The target is a DUF3572 domain-containing protein from Hyphomicrobiales, and the sequence used here may be just one domain of it. The site is a patch of short helices and adjoining loops, rich in small and nonpolar residues. The binder is a nanobody, numbered sequentially along its chain.

Target: MKGPRGMSPEAAEALAIQALSFLAEDSERLTRFFSVTGLDPAGIREASTAPGFLAGVLAYIASDEALATEFIAAASCSPDDIFRAHTALGGQPWEREIP

Starting nanobody: QVQLVESGGGSVQAGGSLRLSCAASGSTISNYNMAWFRQAPGKGREGVAVISGGTDYADAVKGRFTISQDNAKNTLYLQMNSLKPEDTAMYYCAAISKAYGGRAAMNPIFAQYWGQGTQVTVSS

Structure prediction before any mutation:
């Protein structure tokens, strides 16, 4: 299939799962994620089966420059990888400026 | 792939009413949590109302605005009553994953699809 421009659904899912694990490894990160998303820790397994959940995890990380920088380092990926994974999981590209 | 097109905006005097519509195509809106956002000049985009199992509203509009949807017409609505000058903004329709409801659906970063917006101007 296509190379770096078009990330496979499987690779995108794997990166998004890495992103979720990254959030879970630090209690402050995870607590803020639940606060922002309104997700109940006890209900996260069911929420994770909804289409678009993983895309939202990537959008959340991308929305915070410091958090995104930390994730990129931890996952040895690039900012473009986060964007490509988000798109491959059905997300609309987030807008730096919305009309 | 979902396309969203808002309509029904315009100018109205304070105390007046408007009804916004958002026509969707490419997918059925029943597959999403649907929401209205607004953006005043120089401000960030803020959530106004969402349907995500139930309805939720920003405090500033509770009791004055009503969100509803008609799945048969694939259309989302916002009935805006008792309009105030501070309601002046560009209003956007958005489709959000079912994974993110309530507070999350009111956060613009979780919107998967956006409309182009319709202007609402409320004069005193």
């Amino acid at each position: 299939m296509k190379g770096p421009r078009g990330m496979s659904p499987e690779a995108a899912e794997a990166l998004a799962i890495q992103a979720l694990s990254f959030l879970a490894e630090d209690s402050e990160r995870l607590t803020r994620f639940f606060s922002v998303t309104g997700l109940d820790p006890a209900g996260i397994r069911e929420a994770s089966t909804a289409p678009g959940f993983l895309a939202g995890v990537l959008a959340y990380i991308a929305s915070d420059e410091a958090l995104a920088t930390e994730f990129i380092a931890a996952a040895s990926c690039s900012p473009d990888d986060i964007f490509r994974a988000h798109t491959a999981l059905g997300g609309q590209p987030w807008e730096r400026e919305i009309p | 792939q979902v396309q969203l097109v808002e309509s029904g905006g315009g100018s109205v005097q304070a105390g007046g009413s408007l009804r916004l519509s958002c026509a969707a195509s490419g997918s059925t809106i029943s597959n999403y949590n649907m929401a209205w956002f607004r953006q005043a000049p120089g401000k960030g985009r803020e959530g106004v109302a969402v349907i995500s199992g139930g309805t939720d509203y920003a405090d500033a509009v509770k009791g004055r605005f009503t969100i509803s949807q008609d799945n048969a017409k694939n259309t989302l609505y916002l009935q805006m009553n008792s309009l105030k000058p501070e309601d002046t903004a560009m209003y956007y329709c958005a489709a959000i994953s079912k994974a993110y409801g309530g507070r999350a659906a009111m956060n613009p970063i979780f919107a998967q699809y956006w409309g182009q917006g319709t202007q609402v101007t409320v004069s005193s």

The nanobody initially docks mostly through CDR3, with Y100 and F110 lying against the target surface around T37, F53, G56 and Y60. All structures and outcomes here come from comparing computed models, and none is measured. Edits always refer to the binder.

## Candidate 1: G101→A

The G101→A variant is predicted to associate less readily than the starting design. This CDR3 glycine only grazes target T37, yet with alanine the complex has no reliable pose. An added methyl might restrict the loop in this arrangement, but the contacts offer no explanation.

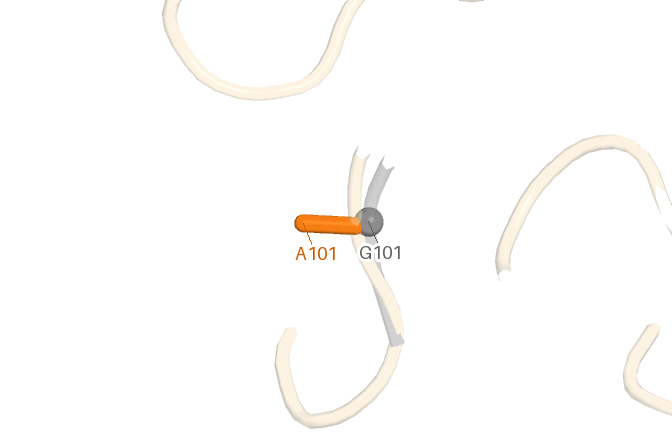
G101→A overlaid on the earlier pose, with the old side chain gray and the new one orange; target residues, blue in these close-ups, are too distant to appear here. Dashes in these pictures mark polar contacts in a single prediction; the text counts only contacts that most of the models share.

## Candidate 2: R103→Q

R103→Q seems to hurt predicted binding. The CDR3 arginine hydrogen-bonds to the backbone of target S35, and the variant cannot be placed with confidence. Glutamine is shorter and uncharged, so it may be unable to keep that bond.

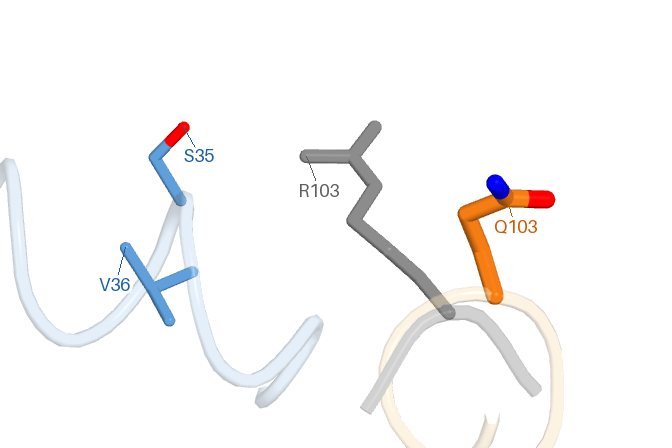
R103→Q overlaid on the earlier pose, beside target S35 and V36.

## Candidate 3: Y100→W + F110→T

With Y100→W + F110→T, modelled binding suffers. Y100 rests on target T37, F53 and G56 and hydrogen-bonds to the backbone of F53 and V57, while F110 covers target V36, T37, G56 and Y60. No dependable pose remains. Tryptophan could crowd one spot and threonine underfill the other, and either might be responsible.

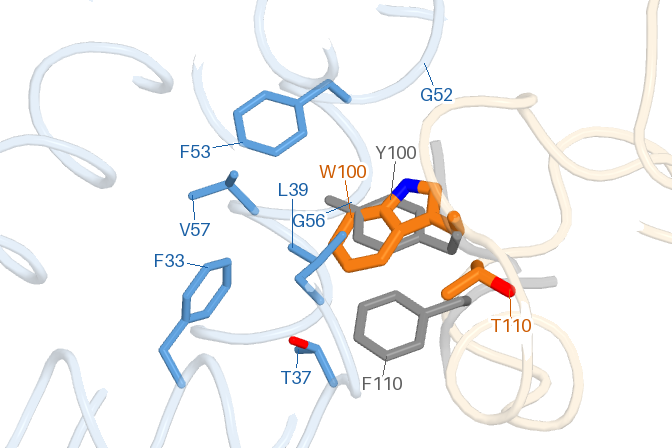
Y100→W + F110→T, with target residues including T37, F53, G56 and V57.

## Candidate 4: G101→K + F110→L

For G101→K + F110→L, the computed result is weaker binding, and the docking becomes uncertain. Lysine puts a long, charged chain where glycine just brushes target T37. Leucine keeps position 110 hydrophobic but lacks the flat ring that lies against target V36, T37, G56 and Y60. The two effects cannot be separated.

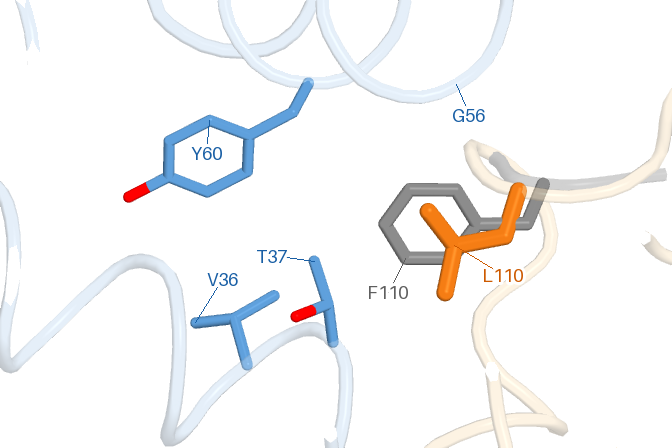
F110→L beside target V36, T37, G56 and Y60.

## Candidate 5: F110→Y

Introducing F110→Y is expected to lower binding. A single added hydroxyl is enough to leave the model without a convincing pose. I infer that the largely nonpolar spot by target V36, T37, G56 and Y60 lacks either room or a partner for it.

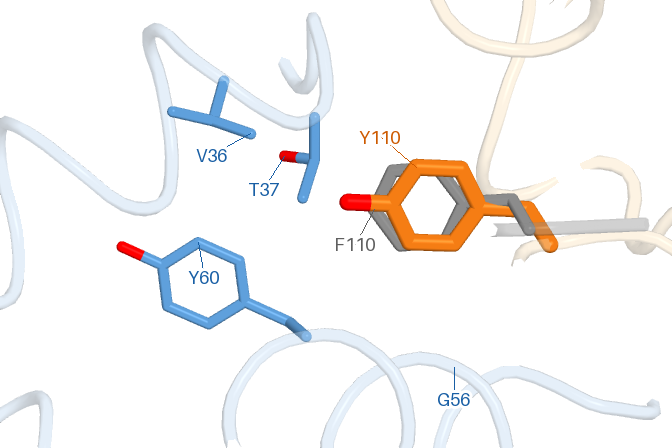
F110→Y with target V36, T37, G56 and Y60.

## Candidate 6: Y100→F + A104→S

The binder takes Y100→F + A104→S, and predicted binding is impaired. Phenylalanine keeps the ring but drops the hydroxyl that can bond to the target backbone at F53 and V57. Serine adds polarity where CDR3's A104 touches target T37. The pose is no longer trustworthy, and either edit could be the cause.

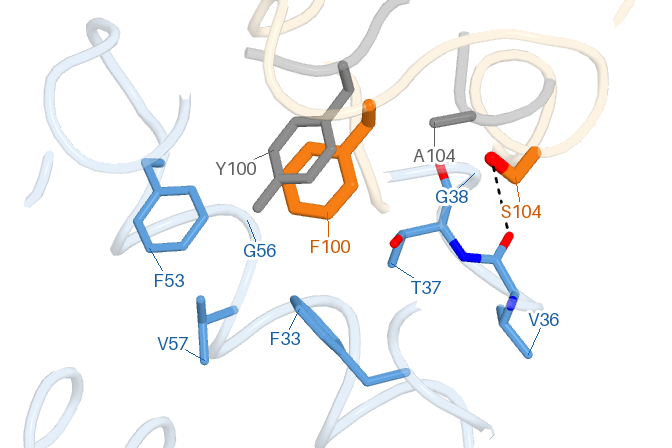
Y100→F + A104→S near target T37, F53, G56 and V57.

## Candidate 7: Y100→R

The Y100→R variant is predicted to associate less readily than the best design so far, still the starting one. No clear pose replaces the tyrosine's contacts with target T37, F53, G56 and V57. Burying a long, charged side chain in this uncharged recess is probably costly.

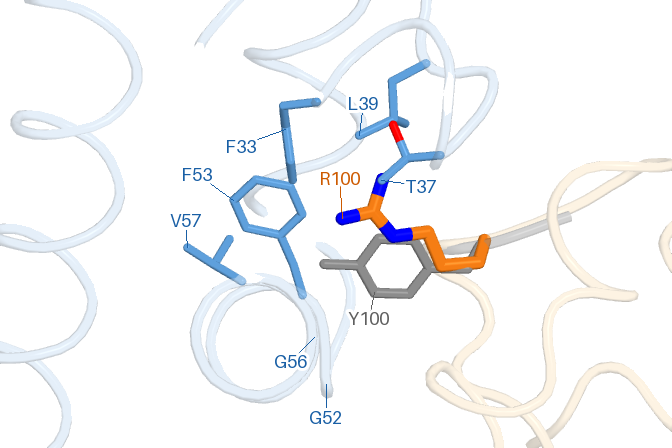
Y100→R overlaid on the earlier pose, among target T37, F53, G56 and V57.

## Candidate 8: A99→G + N107→Q

A99→G + N107→Q appears to hurt binding in the model, which finds no reliable docking. Glycine removes the methyl resting on target F53 and may loosen CDR3. N107 has no lasting target contact, but it could shape the loop, so its edit remains a suspect too.

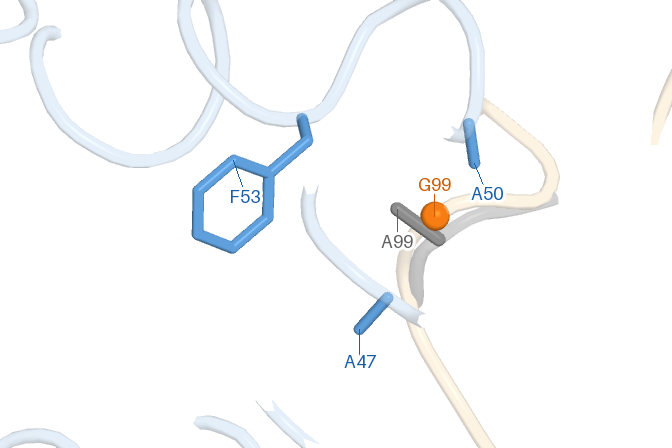
A99→G overlaid on the earlier pose, near target A47, A50 and F53.

## Candidate 9: R103→S + I109→F

With R103→S + I109→F, predicted binding suffers and the placement is uncertain. Serine is probably too short for the arginine's bond to the backbone of target S35, echoing candidate 2. Phenylalanine also adds bulk where CDR3's I109 meets target S63, with an effect that is not isolated.

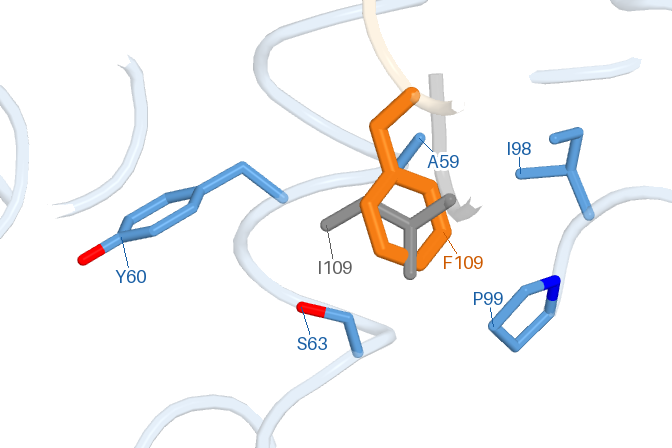
I109→F near target A59, Y60 and S63.

## Candidate 10: S97→E + A99→M

The calculation for S97→E + A99→M gives weaker binding, with no credible pose. In CDR3, S97 hydrogen-bonds to the backbone of target P51 and sits against G52, while A99 touches target F53. Both replacements are longer and may not fit this close approach. Glutamate also cannot donate a hydrogen bond as serine does.

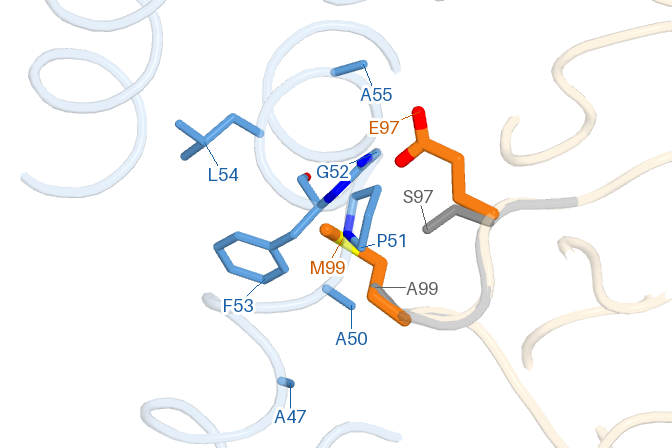
S97→E + A99→M overlaid on the earlier pose, around target P51, G52 and F53.

## Candidate 11: Y100→A + I109→T

Introducing Y100→A + I109→T is predicted to raise binding greatly, and both edits are carried forward. Alanine gives up the tyrosine's packing and hydrogen bonds and only skims target T37. Position 109 moves from target S63 to A59.

The whole pose shifts. Binder N31 in CDR1 now meets target P51, and binder K98 meets target A47. Binder S97 trades its bond to the target's P51 backbone for one to G52, though it stops packing there, and binder F110 loses contact with target G56.

Smaller side chains plausibly let CDR3 settle into a better seat, which the bulky W, F and R at position 100 would not allow. Neither edit is tested alone, so the credit belongs to the pair.

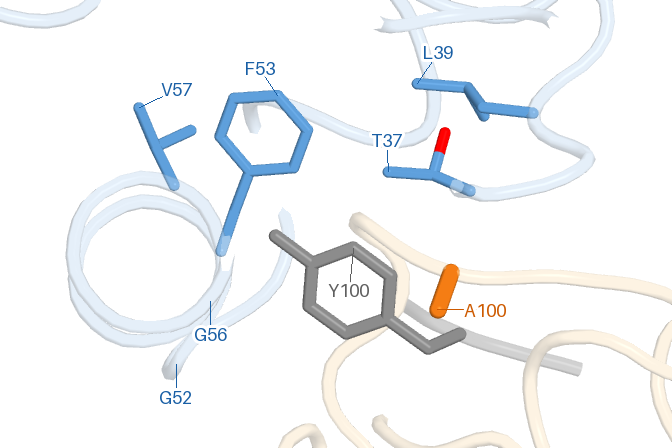
Y100→A beside target T37, F53, G56 and V57.

## Candidate 12: Q112→L

The binder takes Q112→L, and predicted binding is enhanced, so the edit stays. In the shifted pose, this CDR3 glutamine hydrogen-bonds to the backbone of target L89 and touches G90. Leucine lies against target G52 instead. Glycine leaves its backbone exposed, and covering it with a nonpolar side chain apparently outweighs the lost bond.

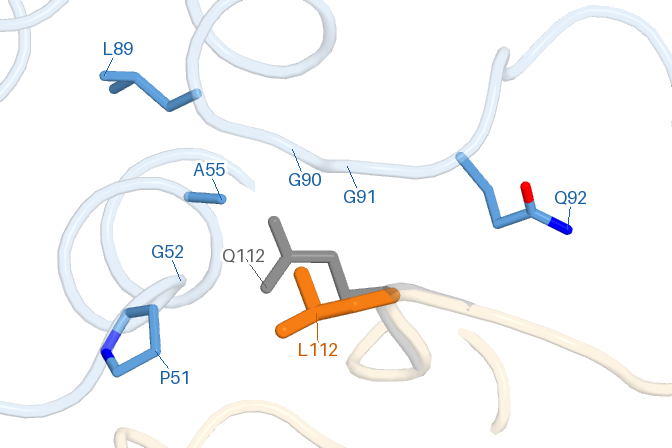
Q112→L among target G52, L89, G90 and Q92.

## Candidate 13: Y32→R + Y113→F

The Y32→R + Y113→F variant is predicted to associate far less readily than the best design so far, and it has no dependable pose. Y32 in CDR1 lies on target P51, whereas Y113 in CDR3 only grazes target G90 and Q92. Aromatic rings pair well with proline, so I suspect the arginine, though this pair cannot prove it.

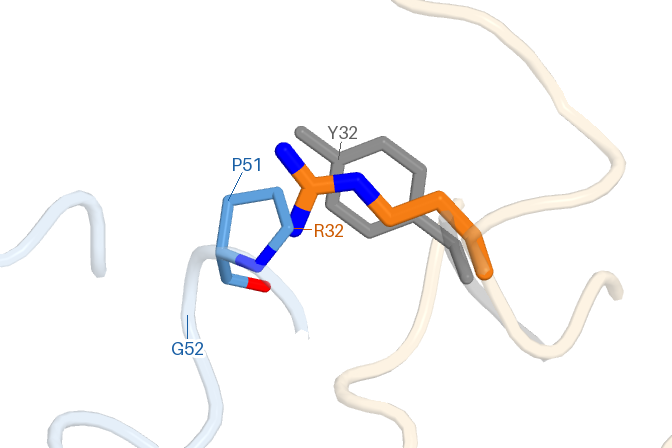
Y32→R overlaid on the earlier pose, next to target P51 and G52.

## Candidate 14: A104→L + F110→H

A104→L + F110→H seems to hurt predicted binding badly, leaving the docking unresolved. Leucine may be too large where A104 meets target T37. Histidine puts a smaller, more polar ring where F110 now rests on target T37, A59 and Y60. Either could disrupt this part of the interface.

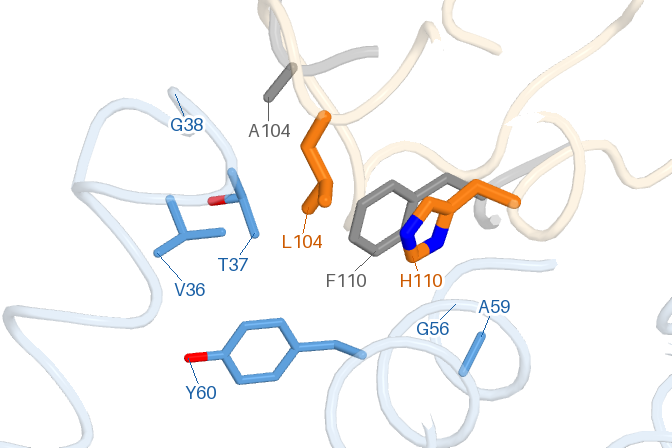
A104→L + F110→H around target T37, A59 and Y60.

## Candidate 15: N31→M + F110→A

With N31→M + F110→A, modelled binding suffers heavily. The nanobody adopts a different pose, in which neither new residue keeps a steady contact. Position 31 loses target P51, and position 110 loses target T37, A59 and Y60. Removing the ring is a likely cause, though methionine may contribute.

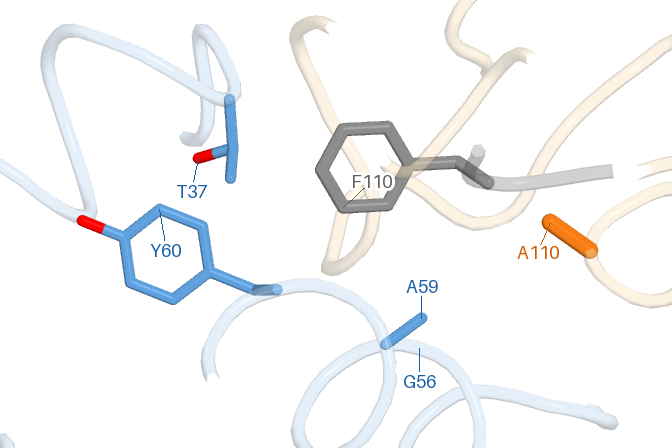
F110→A with target T37, G56, A59 and Y60.

## Candidate 16: G101→A + Y113→D

For G101→A + Y113→D, the computed result is tighter binding, and both edits are kept. Alanine preserves the backbone-to-backbone hydrogen bond that G101 makes with target T37 in this pose. Aspartate only brushes target Q92, where tyrosine brushed G90 and Q92, and binder F110 regains target G56.

These small changes do not clearly explain the gain. G101→A alone is unfavorable in candidate 1, so either the shifted pose suits it better or the aspartate supplies the benefit.

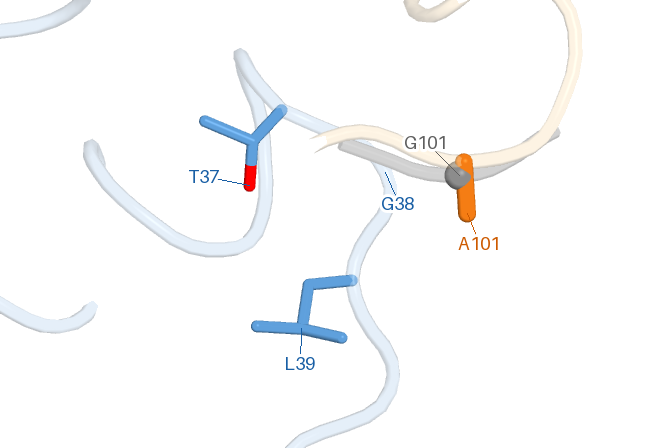
G101→A beside target T37, G38 and L39.

## Candidate 17: T109→F + A111→M

Introducing T109→F + A111→M is expected to lower binding. T109 sits against target A59 and W94, while phenylalanine keeps W94 but trades A59 for S63. CDR3 position 111 only skims target Q92 with either side chain. The ring may be too big to nestle against A59, although both candidates containing F109 also carry another edit.

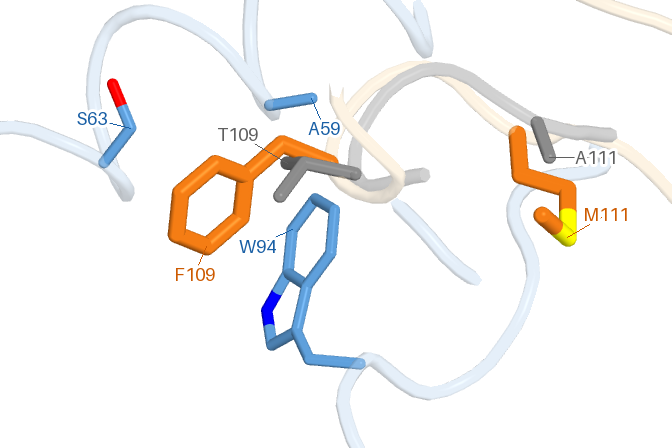
T109→F + A111→M near target A59, S63 and W94.

## Candidate 18: K98→L + A101→K

The binder takes K98→L + A101→K, and predicted binding is severely impaired, with no reliable pose. K98 lies along target A47 and A50, a contact that the shorter, branched leucine may not reproduce. Lysine at 101 could disturb the backbone bond to target T37. It also appears in the unfavorable candidate 4, but is never tested alone.

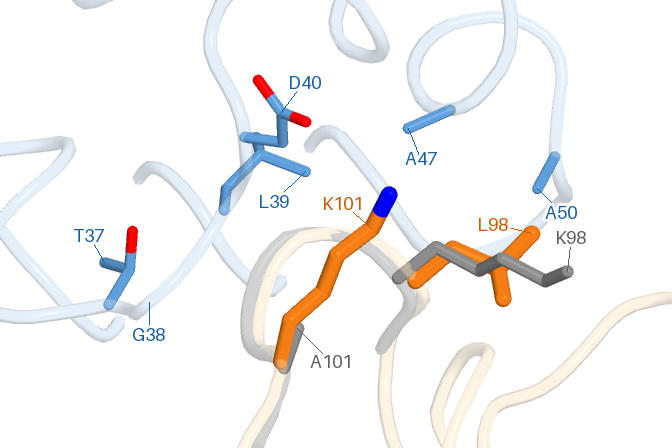
K98→L + A101→K overlaid on the earlier pose, near target T37, A47 and A50.

## Candidate 19: A101→S

The A101→S variant is predicted to associate far less readily than the best design so far. The backbone hydrogen bond to target T37 survives, so the contacts do not account for the drop. Perhaps the hydroxyl sheds water without finding a partner.

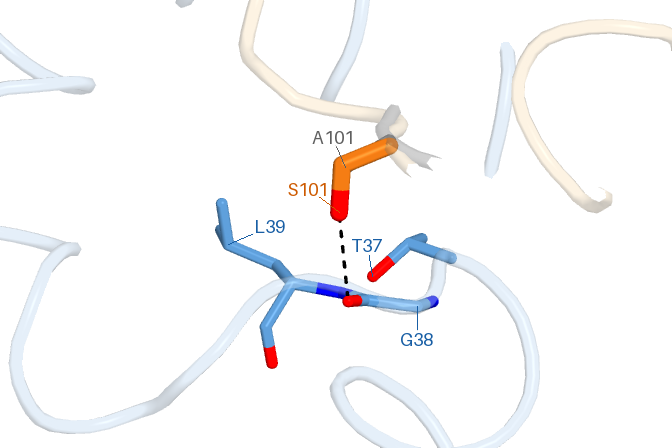
A101→S beside target T37, G38 and L39.

## What this target wants

The best design overall is candidate 16, carrying Y100→A + G101→A + I109→T + Q112→L + Y113→D. Its interface is modelled with confidence, and it is predicted to bind far better than the start.

Final nanobody: QVQLVESGGGSVQAGGSLRLSCAASGSTISNYNMAWFRQAPGKGREGVAVISGGTDYADAVKGRFTISQDNAKNTLYLQMNSLKPEDTAMYYCAAISKAAAGRAAMNPTFALDWGQGTQVTVSS

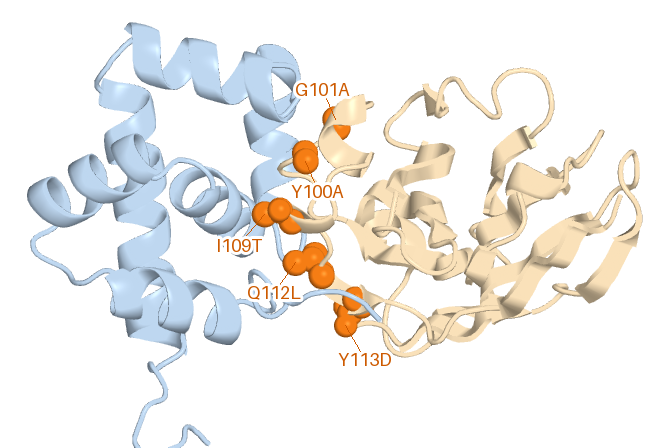
The whole final complex, with the target pale blue, the binder pale orange and the side chains that differ from the start as orange spheres.

The predictions favor a compact CDR3 lying close to the target's backbone. Binder A99, A101 and A104 gather around target T37, the first two hydrogen-bonding through their backbones, and A99 also rests on target F53 and G56. Binder F110 spans target T37, G56, A59 and Y60. Every candidate replacing it fares worse, though only tyrosine is tested alone.

Around target P51 and G52, the favored design has N31 and aromatic Y32 on the proline, a small hydrogen-bond donor at 97, and nonpolar leucine at 112, the only isolated improvement. Binder K98 covers target A47 and A50. The framework adds support, with binder Q39, R45 and W114 meeting target P99, I98 and Q92, respectively.

The models also favor alanine at 100 together with threonine at 109, which sits against target A59 and W94, and alanine at 101 together with aspartate at 113. They disfavor a hydroxyl at 101 or 110 and arginine at 100. Less certainly, since the evidence comes from paired edits, they argue against extra bulk at 97, 99, 101, 104 and 109 and against losing the ring at 32.